# An antibody Fv against a Tenacibaculum Roadblock/LAMTOR2 domain protein

The target is a Roadblock/LAMTOR2 domain-containing protein from Tenacibaculum.

Target sequence: MEKVDLTMLIEKSQAESGLVFDSEGHVLDSHNITNENNVSAMVNVIATMSDELLHDLMGAKNSKLISLASESGFIIINKINKDQSICLITKDLSKANFMKLTLRKIVSK

Starting antibody Fv, numbered sequentially along each chain: VH: EVQLQESGPSLVKPSQTLSLTCSVTGDSVTSGSWNWIRKFPGNKLEYMGYIDDIDHAVYNPSLESRISITRDTSKNQYYLQLNSVTTEDTATYFCARLDLENDRGYWGQGTTLTVSS VL: QAVVTQESALTTSPGETVTLTCRSSTGADLDYLSVNWVQEKPDHLFTGLIGGTSNRNPGVPARFSGSLIGDKAALTITGAQTEDEAIYFCALFYPTNWVFGGGTKLTVL

Modelled complex:
């Protein structure tokens, strides 16, 4: 498994910020994130709880993509492999669909 | 099957507001992204914009000062408004579902709108 | 300011294979974009053929296929039929909305 290239992800998706984190919520890489350790811990809890819910309701083993939307911004959380997950962030909602598209293309490579 | 049908006036005067309705059946307007496209005389297509599943509209920058796309979930409809029209806005207008997630490209039958004094 | 370029016209014969192409002026890597192909027949009858670069829409004949060839997206009609005479548009989603090409008029003699 190749190491996640966060710089490339940010450039291709036009996200404003992002981070890469491990299964325990430790930051592996970050771009333009204030309080990156706290953000990583929070997004890891969301990912873990989502995995548990999907497993309990549907028998799924892992979530693939989680999106969080508000009037002020959009966040994608995506599990790349068992060791690495990514989080991409924008305050520009017009980019949300492009971020989803590019991430899907990058992850499926 | 998803079906889309445009409705509205066929004639609008310059400087007025063009208003069109798209009625959707076979899927919910809260699902996915719902688009407006127009075709000018001479076969040029122009993408106008969409409204997405979180009620956020995104517009072609060339139209951004004049365009509004909204929806009504209780009627399962979405709408186009284009302000301050000129004769250059004369076109056939289409509502469409253009799917980023691969599978669907449903188009309405189109409605021709003429801008004329 | 993406511009999408297509052949203006192509001629083929029944039973032949024809390939229509679609290219972006931005030089963007099409591996990270989505390309849709749409057919227009008389009376403004638009039919979506291909979404997501290569995914045939339900009900579209198997002779239609989408792919990437070099820096271009391609629509290939394998064994063209007389009813395939139409105008074919490609569309790219970049960076926040769709951009259509000028269309290719396909004549089947």
């Amino acid at each position: 498994m190749e190491k996640v290239d966060l710089t490339m992800l940010i450039e291709k998706s036009q996200a404003e910020s992002g981070l890469v984190f491990d299964s325990e919520g430790h930051v592996l890489d970050s771009h333009n994130i204030t309080n990156e350790n706290n953000v990583s811990a929070m997004v890891n809890v969301i990912a873990t709880m989502s995995d548990e819910l999907l497993h309990d309701l549907m028998g799924a083993k892992n979530s693939k993509l989680i999106s969080l939307a508000s009037e002020s911004g959009f966040i994608i959380i995506n599990k790349i492999n068992k060791d690495q997950s990514i989080c991409l962030i924008t305050k520009d909602l017009s980019k949300a669909n492009f971020m989803k598209l590019t991430l899907r293309k990058i992850v499926s490579k | 099957e998803v079906q889309l049908q445009e409705s509205g006036p066929s004639l609008v005067k310059p400087s007025q507001t063009l208003s069109l309705t798209c009625s959707v059946t076979g899927d919910s307007v809260t699902s996915g992204s719902w688009n407006w496209i127009r075709k000018f005389p001479g076969n040029k297509l122009e993408y106008m914009g969409y409204i997405d599943d979180i009620d956020h509209a995104v517009y072609n920058p060339s139209l951004e000062s004049r365009i509004s796309i909204t929806r009504d979930t209780s009627k399962n409809q979405y709408y186009l408004q284009l302000n301050s029209v000129t004769t250059e806005d004369t076109a056939t207008y289409f509502c469409a579902r253009l799917d980023l997630e691969n599978d669907r490209g449903y188009w309405g039958q189109g409605t021709t709108l003429t801008v004329s004094s | 300011q993406a511009v999408v370029t297509q052949e203006s016209a192509l001629t083929t014969s029944p039973g032949e294979t024809v390939t229509l192409t679609c290219r972006s002026s931005t030089g963007a890597d099409l591996d990270y974009l989505s390309v849709n192909w749409v057919q227009e027949k008389p009376d403004h009858l638009f039919t979506g053929l291909i979404g997501g670069t290569s995914n045939r829409n339900p009900g579209v004949p198997a002779r239609f296929s989408g792919s990437l060839i070099g820096d271009k997206a391609a629509l290939t009609i394998t064994g063209a039929q007389t009813e395939d005479e139409a105008i074919y548009f490609c569309a790219l989603f970049y960076p926040t909305n769709w951009v259509f090409g000028g269309g290719t008029k396909l004549t089947v003699l």

Nothing here is measured: all structures and binding outcomes are computational predictions.

## Heavy-chain Asn102→Gln / light-chain Ser34→Val

Heavy-chain Asn102, in CDR-H3, has no lasting contact with the target, while light-chain Ser34, in CDR-L1, rests against target Leu101. With both replaced, the modelled interface deteriorates, and the starting design remains the incumbent.

The candidate cannot be placed reliably on the target, so its contacts are unknown. Branched valine may crowd a space suited to serine, but glutamine could share the blame.

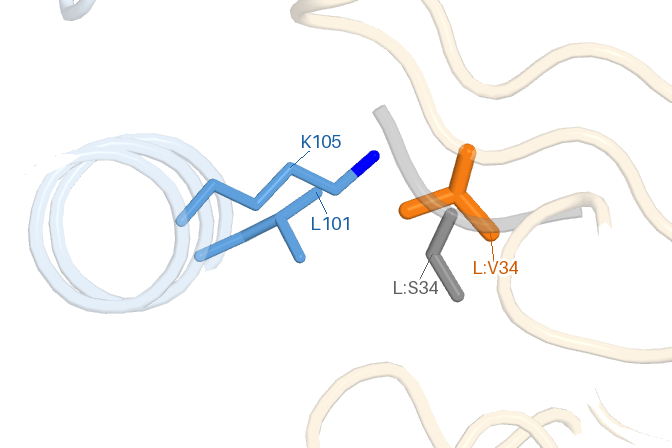
Light-chain Ser34→Val near target Leu101 and Lys105, with the old side chain gray, the new one orange and target residues blue. These views use one predicted model apiece and draw its polar contacts as dashes; the text goes by what most predictions agree on, which may be fewer bonds.

## Light-chain Asn55→Ser

Light-chain Asn55 lies in CDR-L2, without a persistent partner on the target. Shortening it to serine leaves the modelled interface essentially unchanged, and the incumbent stays.

Serine does not engage the target either, which probably explains the indifference.

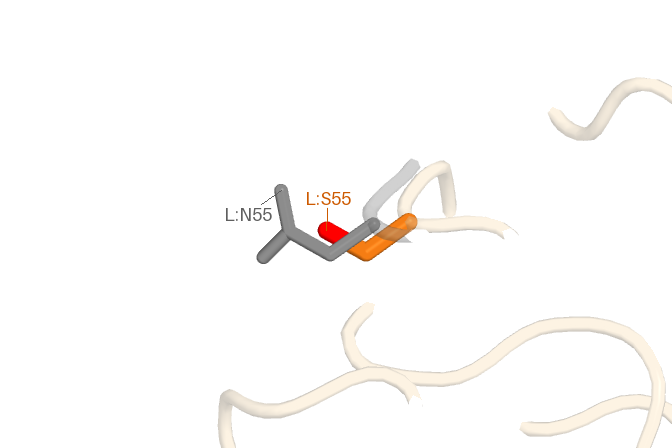
Light-chain Asn55→Ser, with no target residue near enough to draw.

## Heavy-chain Asn102→Arg / light-chain Asp31→Glu

Heavy-chain Asn102 is free of the target, and light-chain Asp31, in CDR-L1, only grazes target Lys105. The modelled interface improves, making this candidate the incumbent.

Light-chain Glu31 lies against target Lys109 and forms a salt bridge with it, while heavy-chain Arg102 finds no regular partner. Glutamate's extra methylene plausibly brings the charge within reach of the lysine, although neither replacement is tested alone.

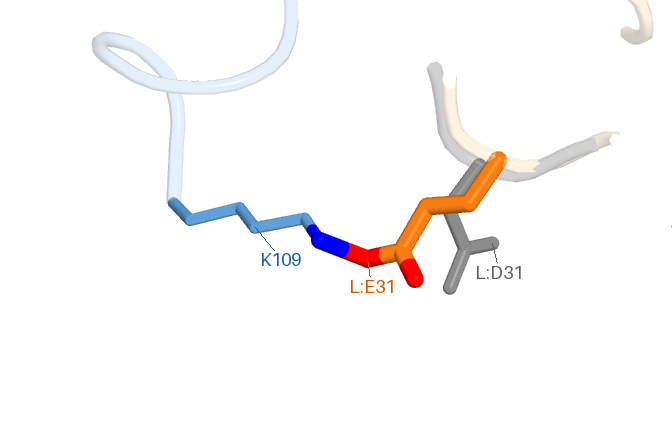
Light-chain Asp31→Glu beside target Lys109.

## Heavy-chain Asp52→Leu / Val58→Gln

In heavy-chain CDR-H2, Asp52 brushes target Asn97 and Val58 sits against target Ser94. Replacing both causes the modelled interface to deteriorate sharply, and the incumbent is kept.

Heavy-chain Leu52 lightly touches target Leu93 and Asn97, and Gln58 still meets target Ser94. Heavy-chain Tyr50 loses its hydrogen bond to target Asn97, and heavy-chain His56 leaves target Ser94. New contacts, including light-chain Pro95 against target Lys95, evidently do not compensate. This pair alone cannot show which replacement is costly.

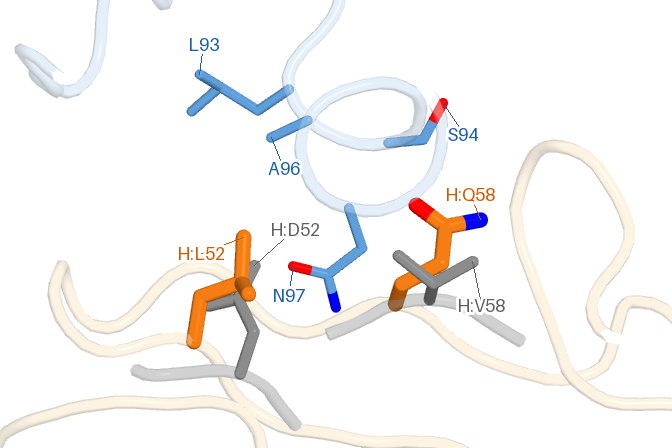
Heavy-chain Asp52→Leu / Val58→Gln with target Leu93, Ser94, Ala96 and Asn97.

## Heavy-chain Asp52→Leu

Heavy-chain Asp52, with its marginal contact to target Asn97, is now replaced by itself. The modelled interface improves, and leucine is carried forward.

Leucine again skims target Leu93 and Asn97, and light-chain Pro95 again reaches target Lys95. A nonpolar neighbor may suit target Leu93, though the contact is slight. The same heavy-chain Tyr50 and His56 contacts disappear, so their loss is unlikely to explain the previous result. That points to heavy-chain Gln58, longer and more polar than valine.

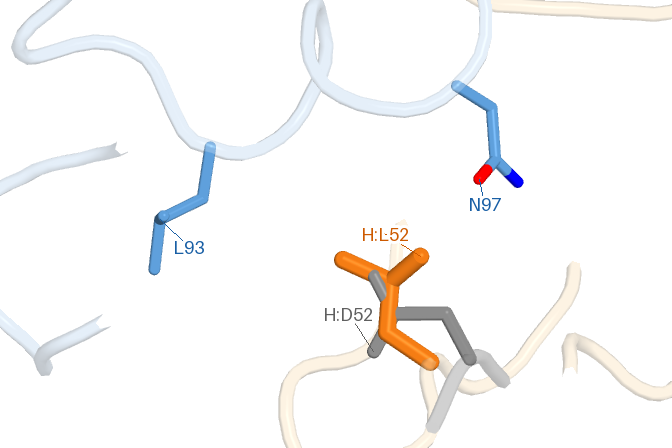
Heavy-chain Asp52→Leu near target Leu93 and Asn97.

## Heavy-chain Arg102→Glu / light-chain Thr96→Ser

Heavy-chain Arg102 holds no target residue, whereas light-chain Thr96, in CDR-L3, lies against target Ser94 and Lys95. A large deterioration of the modelled interface follows, so neither replacement is kept.

Light-chain Ser96 retains only target Ser94. Heavy-chain Glu102 grazes target Arg104, and heavy-chain Glu101 gains a backbone hydrogen bond to that arginine. These contacts hardly explain so large a loss. Placing another acid between heavy-chain Glu101 and Asp103 might unsettle the loop.

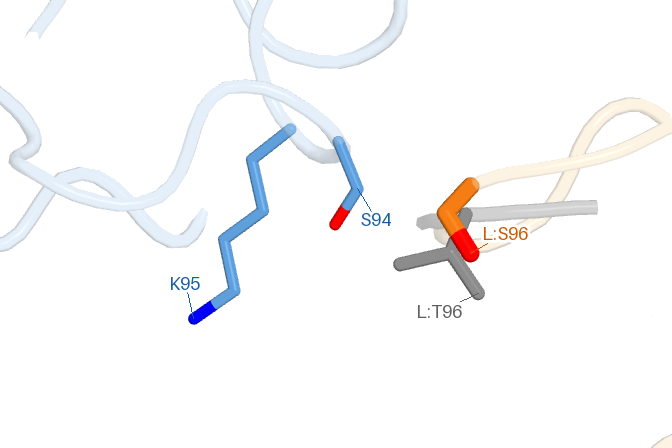
Light-chain Thr96→Ser beside target Ser94 and Lys95.

## Heavy-chain Leu100→Arg / Glu101→Asp

In CDR-H3, heavy-chain Leu100 rests on target Asn97 and makes a backbone hydrogen bond with target Arg104. Heavy-chain Glu101 forms a salt bridge with target Lys100. Here the modelled interface deteriorates severely, and the incumbent stands.

No dependable bound arrangement emerges. Arginine could be repelled by the basic residues of this target helix, and aspartate could be too short for the salt bridge, but both ideas are conjecture.

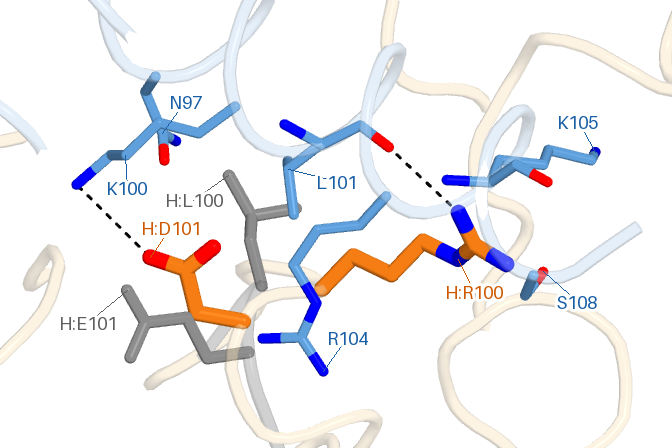
Heavy-chain Leu100→Arg / Glu101→Asp with target Asn97, Lys100, Leu101, Arg104, Lys105 and Ser108.

## Light-chain Leu33→Ile

Light-chain Leu33, in CDR-L1, contacts target Phe98 and has a backbone hydrogen bond with target Lys105. With isoleucine, the modelled interface is about as good as before, and leucine stays.

Isoleucine preserves the Phe98 contact but not the hydrogen bond. Light-chain Asp29 gains a salt bridge to target Lys12 and light-chain Tyr94 meets target Phe98, while light-chain Pro95 leaves target Gln14 and Lys95. The gains and losses appear to cancel.

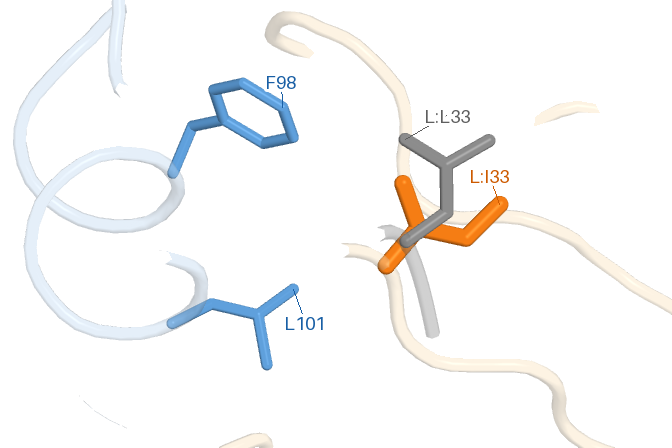
Light-chain Leu33→Ile near target Phe98 and Leu101.

## Heavy-chain Asp53→Glu / light-chain Ser34→Gly

Heavy-chain Asp53, in CDR-H2, has no consistent target partner, and light-chain Ser34 adjoins target Leu101. This pair improves the modelled interface and passes into the incumbent.

Heavy-chain Glu53 forms a salt bridge with target Lys100, while light-chain Gly34 only skims target Leu101. The backbone hydrogen bond to target Lys105 shifts from light-chain Leu33 to Glu31. Light-chain Tyr94 gains target Phe98, and light-chain Pro95 loses target Lys95. A longer acid again seems to reach a lysine, and glycine may let CDR-L1 settle differently, but the contributions cannot be separated.

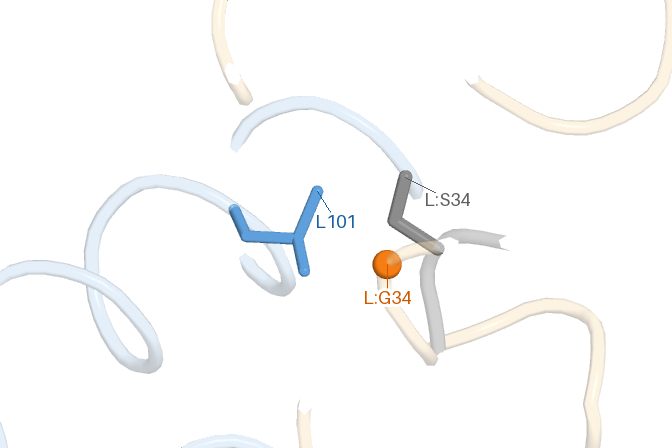
Light-chain Ser34→Gly beside target Leu101.

## Light-chain Tyr32→Trp / Phe93→Leu

Light-chain Tyr32, in CDR-L1, lies against target Lys12, Lys105 and Ile106 and hydrogen-bonds to target Lys109. Light-chain Phe93, in CDR-L3, covers target Asn97 and Phe98. The modelled interface deteriorates, and the original rings are retained.

Tryptophan extends to target Met8 and Thr102 but gives up the hydrogen bond. Leucine loses target Asn97, and neighboring light-chain Tyr94 loses target Phe98. The broader reach apparently fails to repay these losses, though either replacement could be responsible.

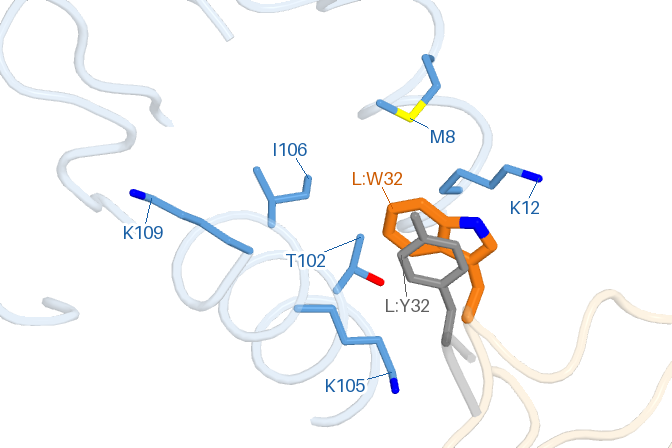
Light-chain Tyr32→Trp among target Met8, Lys12, Thr102, Lys105, Ile106 and Lys109.

## Heavy-chain Val58→Phe / light-chain Phe93→Leu

Heavy-chain Val58 touches target Ser94, and light-chain Phe93 spans target Asn97 and Phe98. Their joint replacement makes the modelled interface deteriorate greatly, leaving the incumbent in place.

Heavy-chain Phe58 adds a contact with target Leu93. Light-chain Leu93 again misses target Asn97, and light-chain Pro95 parts from target Gln14. Both candidates with a larger residue at heavy-chain position 58 fare badly, suggesting limited room, although the leucine may also contribute here.

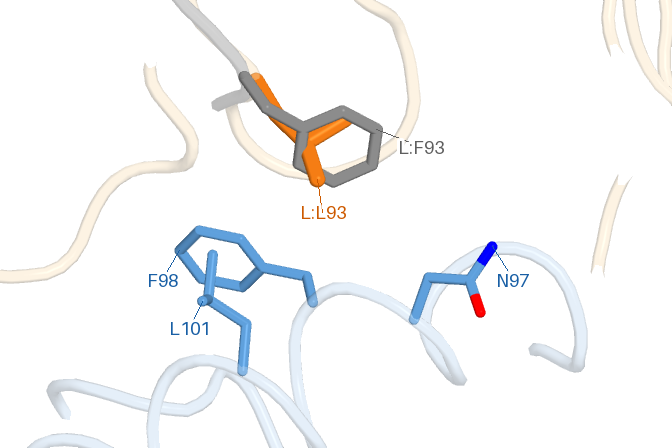
Light-chain Phe93→Leu with target Asn97, Phe98 and Leu101.

## Heavy-chain Leu100→Pro

Heavy-chain Leu100 now contacts target Asn97 and Leu101, with its backbone hydrogen-bonded to target Arg104. With proline the modelled interface deteriorates, so leucine remains.

Proline keeps only target Asn97. Its compact ring and constrained backbone probably account for the lost Leu101 contact and hydrogen bond. New hydrogen bonds from light-chain Leu33 and Thr53 to target Lys105 do not appear to make up the difference.

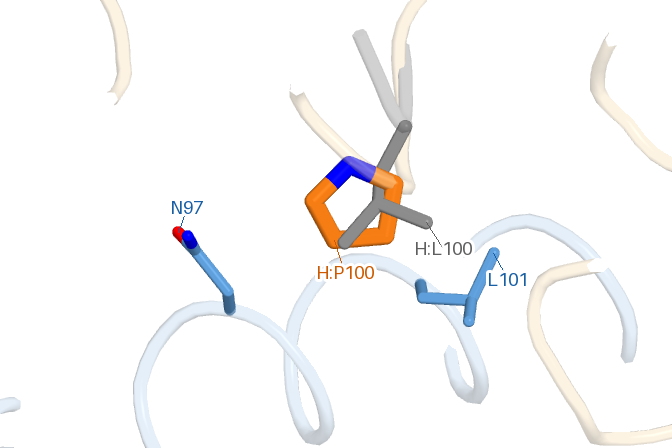
Heavy-chain Leu100→Pro beside target Asn97 and Leu101.

## Heavy-chain Leu52→Asp / light-chain Thr96→Ser

Heavy-chain Leu52 rests against target Leu93, and light-chain Thr96 against target Ser94 and Lys95. The modelled interface holds roughly level, and the incumbent continues.

The restored aspartate makes no lasting target contact, but heavy-chain Tyr50 recovers its hydrogen bond to target Asn97. Light-chain Ser96 hydrogen-bonds to the backbone and side chain of target Ser94. Polar contacts may be offsetting the lost nonpolar ones.

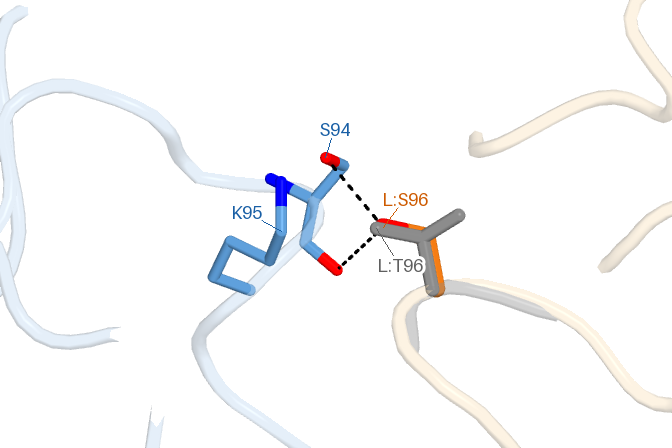
Light-chain Thr96→Ser near target Ser94 and Lys95.

## Light-chain Thr96→Ser

Light-chain Thr96, the neighbor of target Ser94 and Lys95, is next replaced alone. There is no appreciable change in the modelled interface, and threonine is kept.

Serine makes the same hydrogen bonds to target Ser94, while light-chain Pro95 takes over the contact with target Lys95. Either small hydroxyl residue seems adequate. This casts suspicion on heavy-chain Glu102 for the earlier large loss, albeit in a different background. It also suggests that leucine's advantage at heavy-chain position 52 depends on its surroundings, since reverting it costs little.

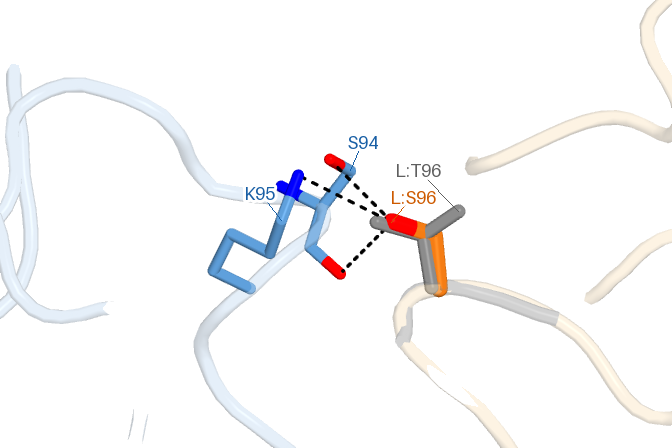
Light-chain Thr96→Ser with target Ser94 and Lys95.

## Light-chain Phe93→Trp

Light-chain Phe93 lies across target Asn97 and Phe98. When its ring is enlarged, the modelled interface deteriorates steeply, and phenylalanine stays.

Tryptophan touches the same target residues, but light-chain Tyr94 loses target Phe98. That loss alone scarcely explains the size of the effect. Together with the leucine candidates, the result suggests a space closely matched to phenylalanine.

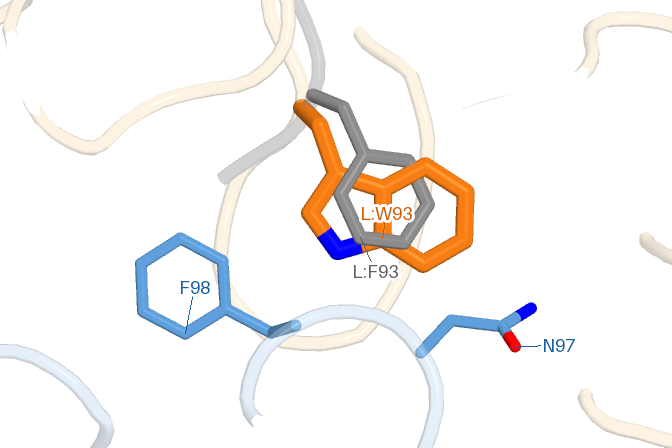
Light-chain Phe93→Trp against target Asn97 and Phe98.

## Heavy-chain Glu101→Ser / light-chain Tyr32→Asp

Heavy-chain Glu101 now only brushes target Arg104. Light-chain Tyr32 contacts target Lys12, Lys105 and Ile106 and hydrogen-bonds to target Lys109. The result is a deterioration of the modelled interface, and the candidate is set aside.

Heavy-chain Ser101 lies against target Arg104 and gains a backbone hydrogen bond, but heavy-chain Leu100 and Asp103 lose their hydrogen bond and salt bridge, respectively, to that arginine. Light-chain Asp32 forms a salt bridge with target Lys12 in place of all the tyrosine's contacts. Either exchange could be a poor bargain.

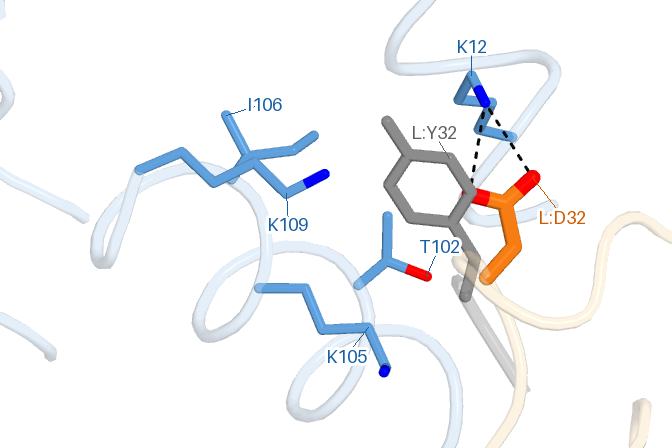
Light-chain Tyr32→Asp with target Lys12, Thr102, Lys105, Ile106 and Lys109.

## The resulting design

The best design carries heavy-chain Asp52→Leu / Asp53→Glu / Asn102→Arg and light-chain Asp31→Glu / Ser34→Gly. Its modelled interface improves greatly on the start and is predicted with confidence.

Final sequence: VH: EVQLQESGPSLVKPSQTLSLTCSVTGDSVTSGSWNWIRKFPGNKLEYMGYILEIDHAVYNPSLESRISITRDTSKNQYYLQLNSVTTEDTATYFCARLDLERDRGYWGQGTTLTVSS VL: QAVVTQESALTTSPGETVTLTCRSSTGADLEYLGVNWVQEKPDHLFTGLIGGTSNRNPGVPARFSGSLIGDKAALTITGAQTEDEAIYFCALFYPTNWVFGGGTKLTVL

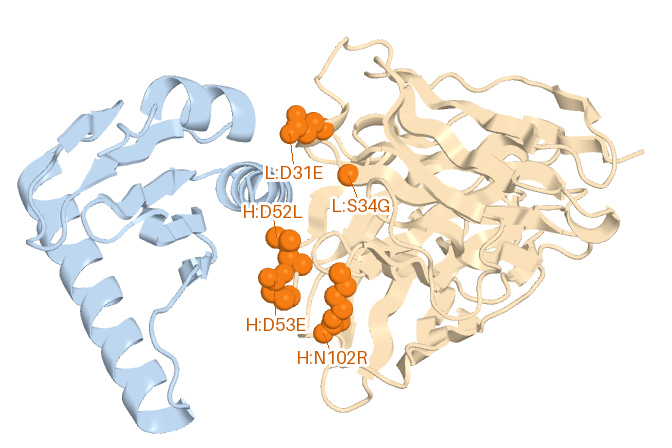
The whole final complex, with the target pale blue, the binder pale orange and side chains that differ from the start as orange spheres.

## What the target asks of a binder

The predictions favor close-fitting nonpolar side chains along the target's helical surface from Leu93 to Ile106. Light-chain Phe93 covers target Asn97 and Phe98, with light-chain Leu33, Tyr94 and Pro95 also meeting Phe98. Heavy-chain Leu100 contacts target Asn97 and Leu101. Heavy-chain Leu52, Ile54 and His56 gather around target Leu93, and compact heavy-chain Val58 meets target Ser94. Light-chain Tyr32 supplies both a ring for target Lys12, Lys105 and Ile106 and a hydrogen bond to Lys109.

Around this core, the models favor acids that reach the target's basic residues: heavy-chain Glu53 for Lys100, heavy-chain Asp103 for Arg104 and light-chain Glu31 for Lys109. Both glutamates arrive in paired replacements, so their individual worth is inferred. Light-chain position 96 accepts threonine or serine, position 33 accepts leucine or isoleucine, and position 34 seems best kept small.

The clearest replacements to avoid, on predicted binding, are tryptophan at light-chain position 93 and proline at heavy-chain position 100. Less directly, the predictions discourage enlarging heavy-chain Val58, placing glutamate at heavy-chain position 102, or giving up light-chain Tyr32 or Phe93. Additional contacts often fail to improve the modelled interface when established ones are lost in exchange.